Interviewer: The target is small ribosomal subunit protein uS10: MQNQRIRIRLKAFDHRLIDQSTSEIVETAKRTGAQVRGPIPLPTRKERFTILISPHVNKDARDQYEIRTHKRLVDIVKPTEKTVDALMRLDLAAGVDVQISLG

The starting nanobody, numbered sequentially rather than by an antibody scheme, is: QVQLQESGGGLVQAGGSLRLSCAASGNTRNLALSGWYRQAPGKEREFVAGILEDGTVYADSVKGRFTISRDNAKNTVYLQMNSLKPEDTAVYYCAALDDSIWKTYWGQGTQVTVSS

In silico complex, binder last:
Amino acid sequence: MQNQRIRIRLKAFDHRLIDQSTSEIVETAKRTGAQVRGPIPLPTRKERFTILISPHVNKDARDQYEIRTHKRLVDIVKPTEKTVDALMRLDLAAGVDVQISLG
Amino acid sequence: QVQLQESGGGLVQAGGSLRLSCAASGNTRNLALSGWYRQAPGKEREFVAGILEDGTVYADSVKGRFTISRDNAKNTVYLQMNSLKPEDTAVYYCAALDDSIWKTYWGQGTQVTVSS
Repeated sequence: MQNQRIRIRLKAFDHRLIDQSTSEIVETAKRTGAQVRGPIPLPTRKERFTILISPHVNKDARDQYEIRTHKRLVDIVKPTEKTVDALMRLDLAAGVDVQISLG
Repeated sequence: QVQLQESGGGLVQAGGSLRLSCAASGNTRNLALSGWYRQAPGKEREFVAGILEDGTVYADSVKGRFTISRDNAKNTVYLQMNSLKPEDTAVYYCAALDDSIWKTYWGQGTQVTVSS
């Protein structure tokens, strides 16, 4: 079990925030001597919805809104004890959903 | 909120063994990385062992002597410490990372004293 990789999946609505957090994770892992693959942008999830303007508005006059969820994947290959320690101590900004797993 | 509670510390002779336990309570659903740290008097807190879903990582100073394990049904992480040395004397802290909010929780610590 010692040749594992640490897989980190990031999601956020703000692309600038996700890129900042991804960079912090990558640089942290590199400082400990681990190899990093990625970051790999994953397909952006798009959710669209329509709001009907009412009342007194032509039914053909509609507003459409889009919520985008940006995704990134980072693999840390050959992590060391220093890598795990650094990740445990790392602070990330709010607004990014992160999932860490073995890949 | 997650609370971590260590137990199992104590006084032991060199060459002896202890088993530490770390029970997690609260919203434990997203704890992805758990581990043990230790802090000797006058030193910084140092990493000892960590456990992910199916993998473990050890500090070089404890490899082959310490074993980390987990019981998911009890939300408890263990550290089996064998062949203890006086330099293992420290307060041992449990830590767990909730990766959904990237927050690390710490226990209060349990004292381990290894006499020569």

Every structure and outcome here is computed, with no experimental confirmation.

What is the expected affinity change for L52K with Y58I? In the nanobody's CDR2, Leu52 rests against target Ile6 and Leu102, while Tyr58 grazes target Glu81.

Designer: A predicted decrease, so the parent sequence stays. No reliable bound structure emerges. Lysine may be a poor match for those hydrophobic neighbours, though either edit could be responsible.

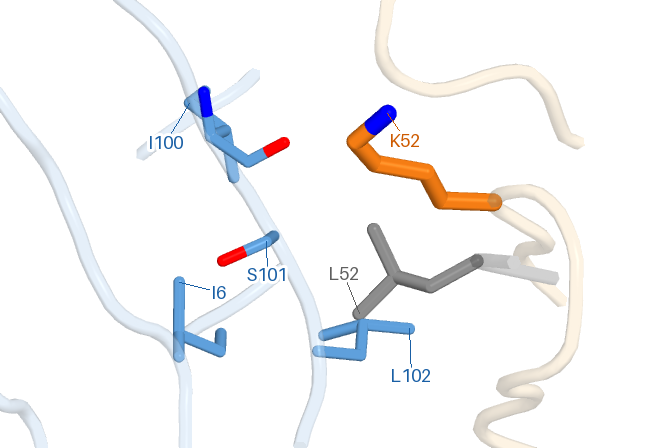
L52K near target Ile6 and Leu102, with the old side chain gray, the new one orange and target residues blue. Each close-up shows one of several predicted models, with close polar atoms joined by dashes; only those that persist from model to model count as bonds in the text.

Interviewer: What do L33W and L52I do to binding? Leu33, in CDR1, lies against target Val84 and Met88, and Leu52 against target Ile6 and Leu102.

Designer: They strengthen predicted binding, and both enter the parent sequence. Trp33 keeps the leucine's partners and adds target Ile6, Leu87 and Ile100, while Ile52 meets target Ile100 and Leu102. Nanobody Trp102 gains target Ile25, although nanobody Tyr37 loses target Met88. Better hydrophobic packing is plausible, but neither edit can claim the credit.

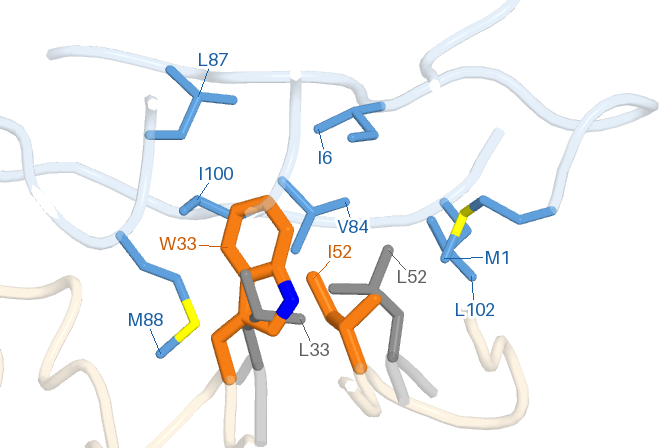
L33W and L52I among target Ile6, Val84, Leu87, Met88, Ile100 and Leu102.

Interviewer: Should I expect A95Y with S100Y to change binding? In CDR3, Ala95 just reaches target Met88, and Ser100 skims target Val96, Asp97 and Val98.

Designer: Yes, much for the worse in the model, which cannot place this variant with confidence. One or both rings may be too large. The parent sequence stands.

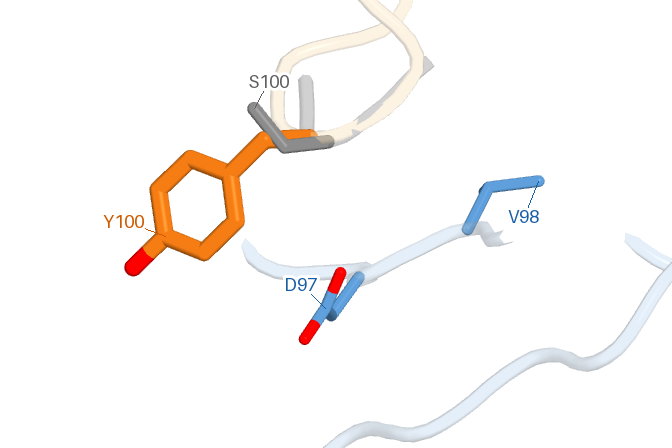
S100Y beside target Asp97 and Val98.

Interviewer: What would you expect from Y58F with D99N? Tyr58 brushes target Glu81. Asp99, in CDR3, packs against target Val98, Gln99 and Ile100, hydrogen bonding to the backbones of Val98 and Ile100.

Designer: Weaker binding, likely, so neither is kept. Phe58 still brushes Glu81, and Asn99 retains the hydrogen bonds but stops packing against Val98. Nanobody Ile52 also loses target Ile100. These small shifts don't clearly explain the decline.

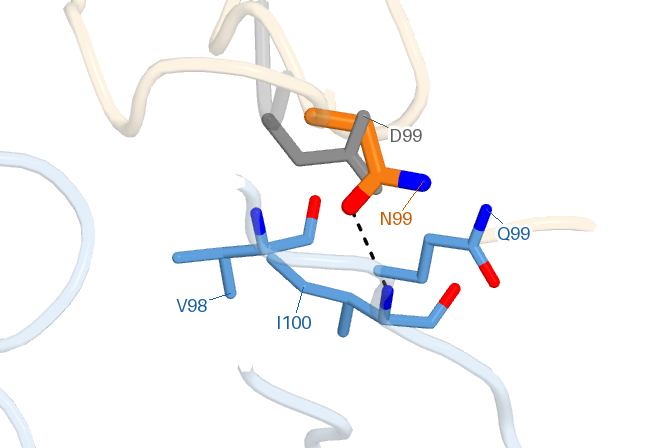
D99N alongside target Val98, Gln99 and Ile100.

Interviewer: How does expected affinity move with T56I and S100R? Thr56, in CDR2, hardly reaches target Met1, and Ser100 has only light contact with target Val96 through Val98.

Designer: It falls, and both are dropped. Ile56 stays marginal, while Arg100 forms a backbone-to-backbone hydrogen bond with target Val98. Nanobody Trp102 gains target Ile8, and Ile52 loses target Ile100. The contacts offer no clear cause.

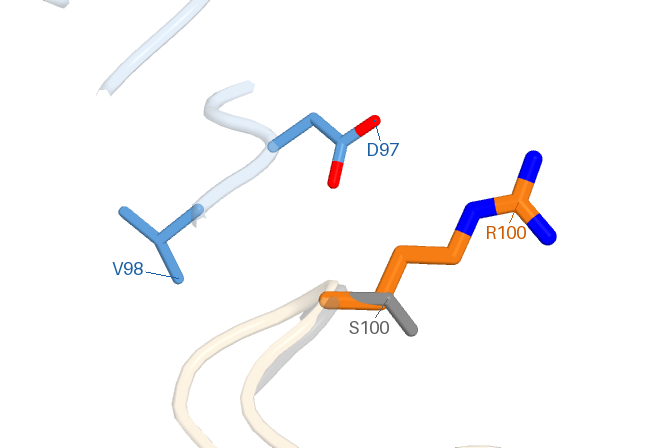
S100R next to target Asp97 and Val98.

Interviewer: What do A59F and L97F do to binding? The backbone of Ala59, in CDR2, hydrogen bonds to target Glu81. Leu97, in CDR3, lightly touches target Met88 and Ile100.

Designer: They weaken predicted binding sharply, leaving no dependable complex, and are discarded. Crowding is possible, since a light contact need not mean spare room.

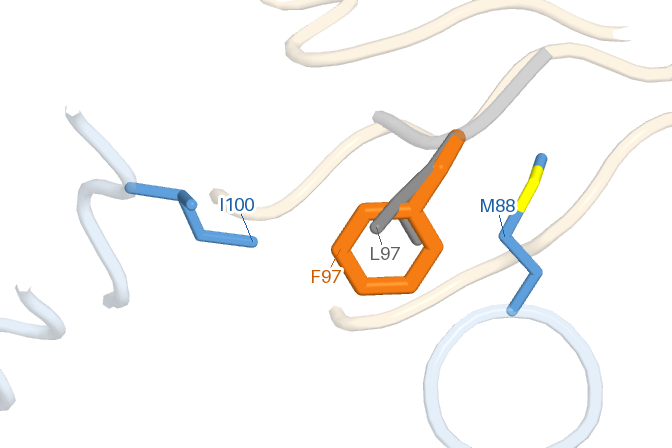
L97F laid onto the parent sequence's pose, near target Met88 and Ile100.

Interviewer: Would G55L with A59K leave binding intact or change it? Gly55, in CDR2, grazes target Met1, Gln4 and Leu102, and Ala59 has that bond to target Glu81.

Designer: They leave it about intact in the prediction, so the parent sequence is retained. Leu55 packs against Leu102, but Lys59 loses the hydrogen bond and only brushes Glu81, despite their opposite charges. Nanobody Ile52 loses target Ile100. Gains and losses may cancel.

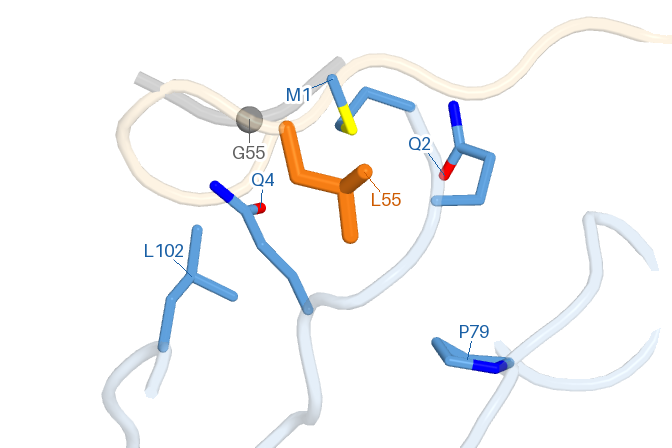
G55L near target Met1, Gln4 and Leu102.

Interviewer: What would you expect from G35E and T104Y together? Gly35, in CDR1, just touches target Met88, whose backbone hydrogen bonds with Thr104 in CDR3.

Designer: Much weaker binding, probably, and neither carries forward. The bound arrangement becomes uncertain. Both edits add bulk near Met88, and one adds charge, which that nonpolar side chain's surroundings may not accommodate.

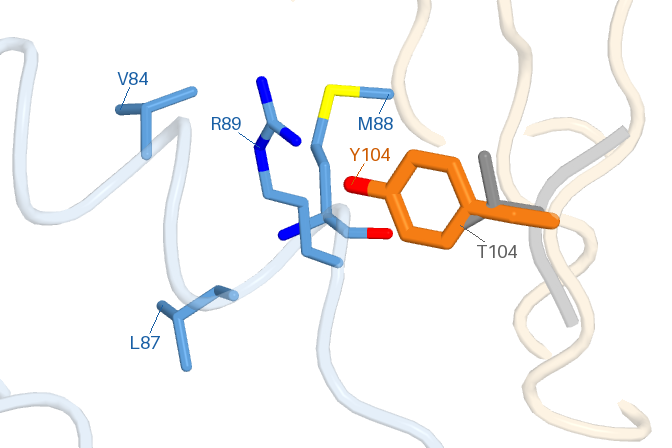
T104Y overlaid on the parent sequence's pose, by target Leu87, Met88 and Arg89.

Interviewer: What is the expected affinity change for G55D alone, replacing the glycine that skims target Met1, Gln4 and Leu102?

Designer: A large predicted decrease, with no trustworthy pose, so glycine stays. Leucine was tolerated here alongside A59K, which suggests the trouble is a negative charge beside largely nonpolar residues rather than size.

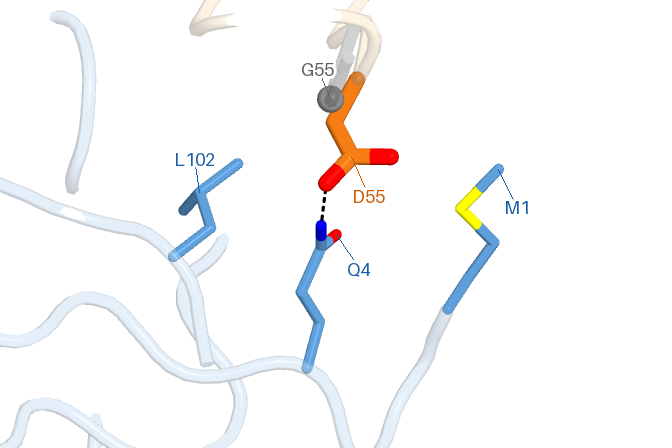
G55D facing target Met1, Gln4 and Leu102.

Interviewer: What does L97Y do by itself? Leu97 makes only glancing contact with target Met88 and Ile100.

Designer: It greatly weakens modelled binding, and no convincing complex forms, so leucine remains. The variant containing Phe97 fared similarly, suggesting that an aromatic ring fits poorly here, with or without a hydroxyl.

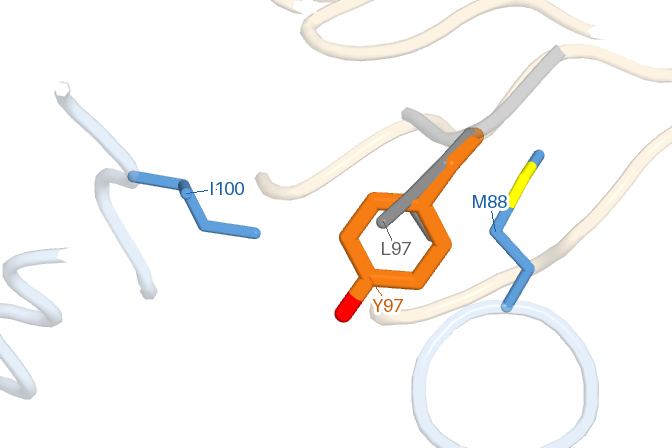
L97Y placed on the parent sequence's pose, near target Met88 and Ile100.

Interviewer: Should I expect I52K with T104I to alter binding? Ile52 sits against target Ile100 and Leu102, and Thr104 bonds to the backbone of target Met88.

Designer: Yes, it is predicted to be far weaker, with the pose unresolved, and both are set aside. Lysine again puts charge against hydrophobic residues, and isoleucine lacks threonine's hydrogen-bonding hydroxyl. Either could matter.

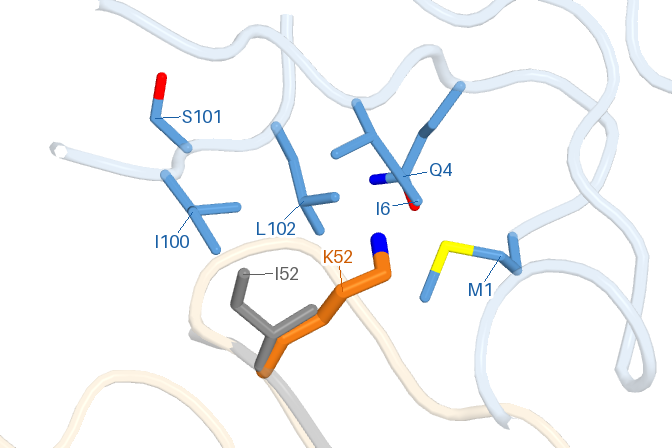
I52K superimposed on the parent sequence's pose, among target Ile6, Ile100 and Leu102.

Interviewer: What would you expect from G35F with D99I? Gly35 brushes target Met88, while Asp99 packs and hydrogen bonds along the target strand from Val98 to Ile100.

Designer: Far weaker binding, likely, so the parent sequence holds. The model finds no secure placement. Position 35 may lack room, or position 99 may need a polar side chain to bond with the target backbone.

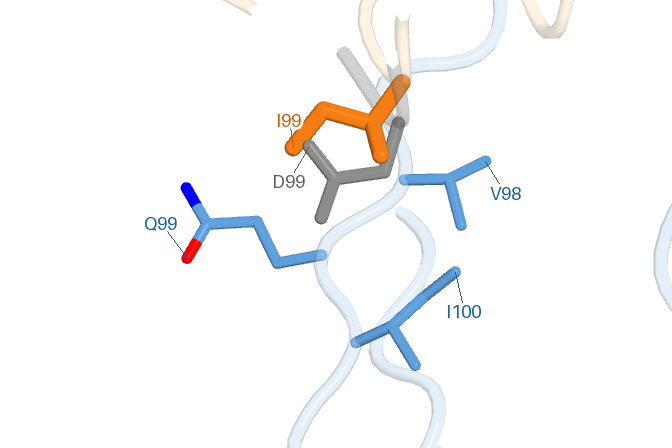
D99I beside target Val98, Gln99 and Ile100.

Interviewer: What is the expected affinity change for E53H with G55I? Glu53, in CDR2, leans on target Ser101, and Gly55 grazes target Met1, Gln4 and Leu102.

Designer: A steep predicted drop, without a credible bound structure, and neither is adopted. Histidine may disrupt the Ser101 contact, or isoleucine, which branches close to the backbone, may strain the loop.

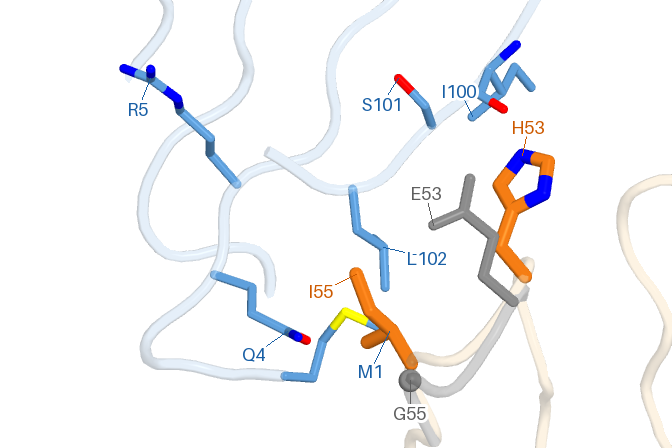
E53H and G55I laid onto the parent sequence's pose, near target Met1, Gln4, Ser101 and Leu102.

Interviewer: What do G55A and D99Q do to binding? Gly55 has those same faint contacts, and Asp99 runs along target Val98 to Ile100, bonding to their backbone.

Designer: They strengthen it in the prediction, and both join the parent sequence. Ala55 keeps the faint contacts. Nanobody Gln99 loses the bond and packing with target Val98 but retains target Gln99 and the Ile100 backbone bond. Nanobody Trp102 gains target Ile8, Thr104 packs against target Met88, and Ile52 loses target Ile100. CDR3 may settle better, though the edits' contributions can't be separated.

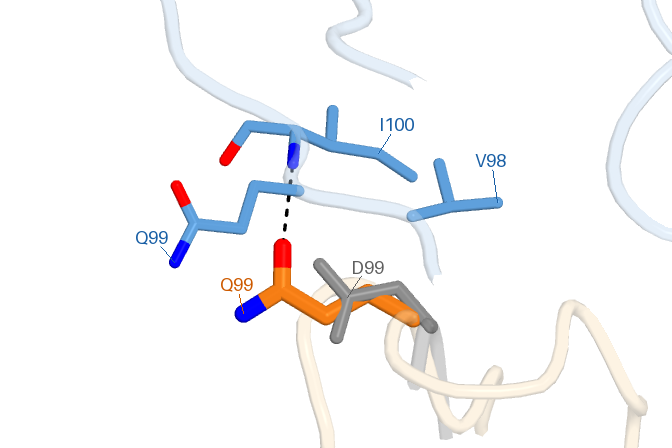
D99Q along target Val98, Gln99 and Ile100.

Interviewer: Would W33L, restoring the original leucine, leave binding intact or change it? Trp33 contacts target Ile6, Val84, Leu87, Met88 and Ile100.

Designer: It changes predicted binding for the better, and is kept. Of those partners, Leu33 retains only Met88. Nanobody Ala55 now packs against target Met1, and Trp102 loses target Ile8. The contacts don't explain the gain, but tryptophan's wider reach appears unnecessary in this background.

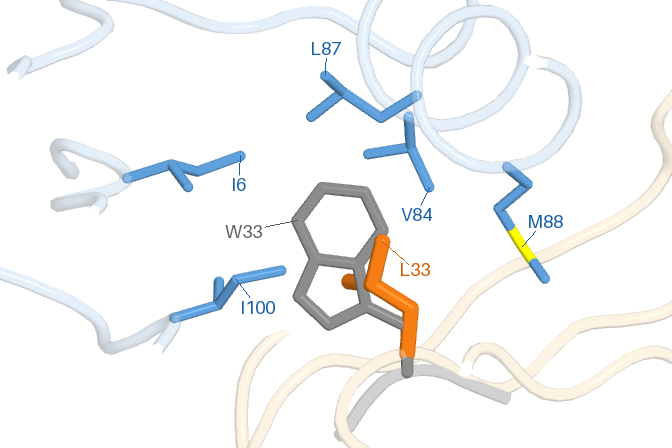
W33L among target Ile6, Val84, Leu87, Met88 and Ile100.

Interviewer: What would you expect from A55L, given that Ala55 rests on target Met1?

Designer: Roughly unchanged binding, probably, so alanine stays. Leu55 reaches target Ile6 and Leu102 instead, and nanobody Val57 loses target Met1. It looks like an even trade of hydrophobic contacts.

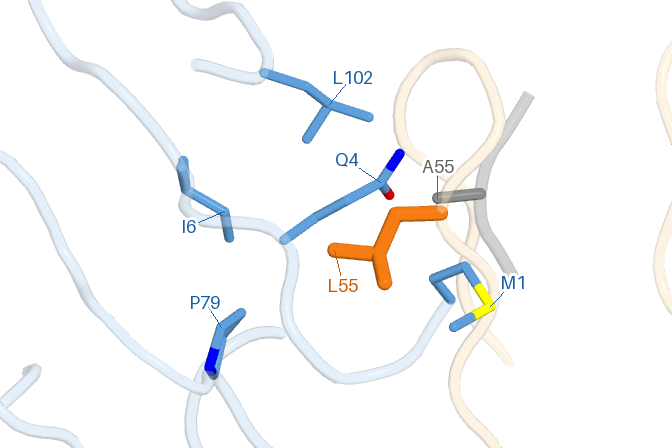
A55L near target Met1, Ile6 and Leu102.

Interviewer: Which design comes out best overall?

Designer: The one carrying L52I, G55A and D99Q, with a confidently modelled interface and far better predicted binding than the start: QVQLQESGGGLVQAGGSLRLSCAASGNTRNLALSGWYRQAPGKEREFVAGIIEDATVYADSVKGRFTISRDNAKNTVYLQMNSLKPEDTAVYYCAALDQSIWKTYWGQGTQVTVSS

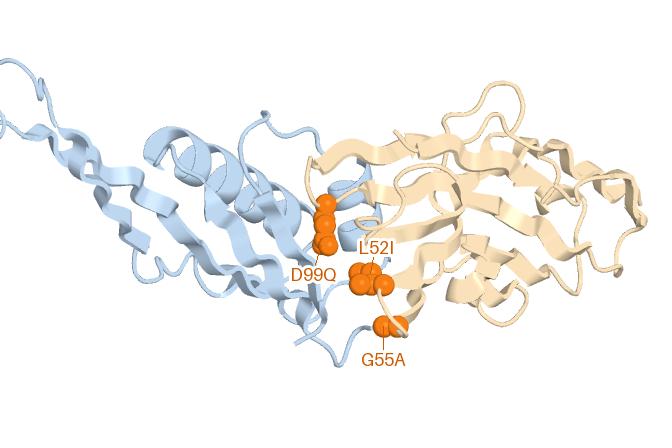
The whole final complex, with the target pale blue, the nanobody pale orange and side chains that differ from the start as orange spheres.

Interviewer: What does this target want from a binder?

Designer: The predictions favor hydrophobic packing edged with hydrogen bonds to the target backbone. Nanobody Trp102 lies among target Ile25, Leu87, Leu90, Leu92, Val98 and Ile100. Framework Tyr37 and Phe47 cover the target helix around Val84 and Asp85, with Tyr37 bonding to Asp85, and the backbone of nanobody Arg45 bonds to target Arg89. None of these nanobody residues was varied, so their importance is inferred from contacts.

Among the edited positions, the predictions favor leucine at 33, an aliphatic residue at 52 against target Ile6 and Leu102, and alanine or leucine at 55. Glutamine at 99 and threonine at 104 supply bonds to the backbones of target Ile100 and Met88.

The clearest things to avoid are aspartate at 55 and tyrosine at 97. Lysine at 52, bulk at 35 or 100, and replacing Thr104 also look unfavorable, though that evidence comes only from paired edits.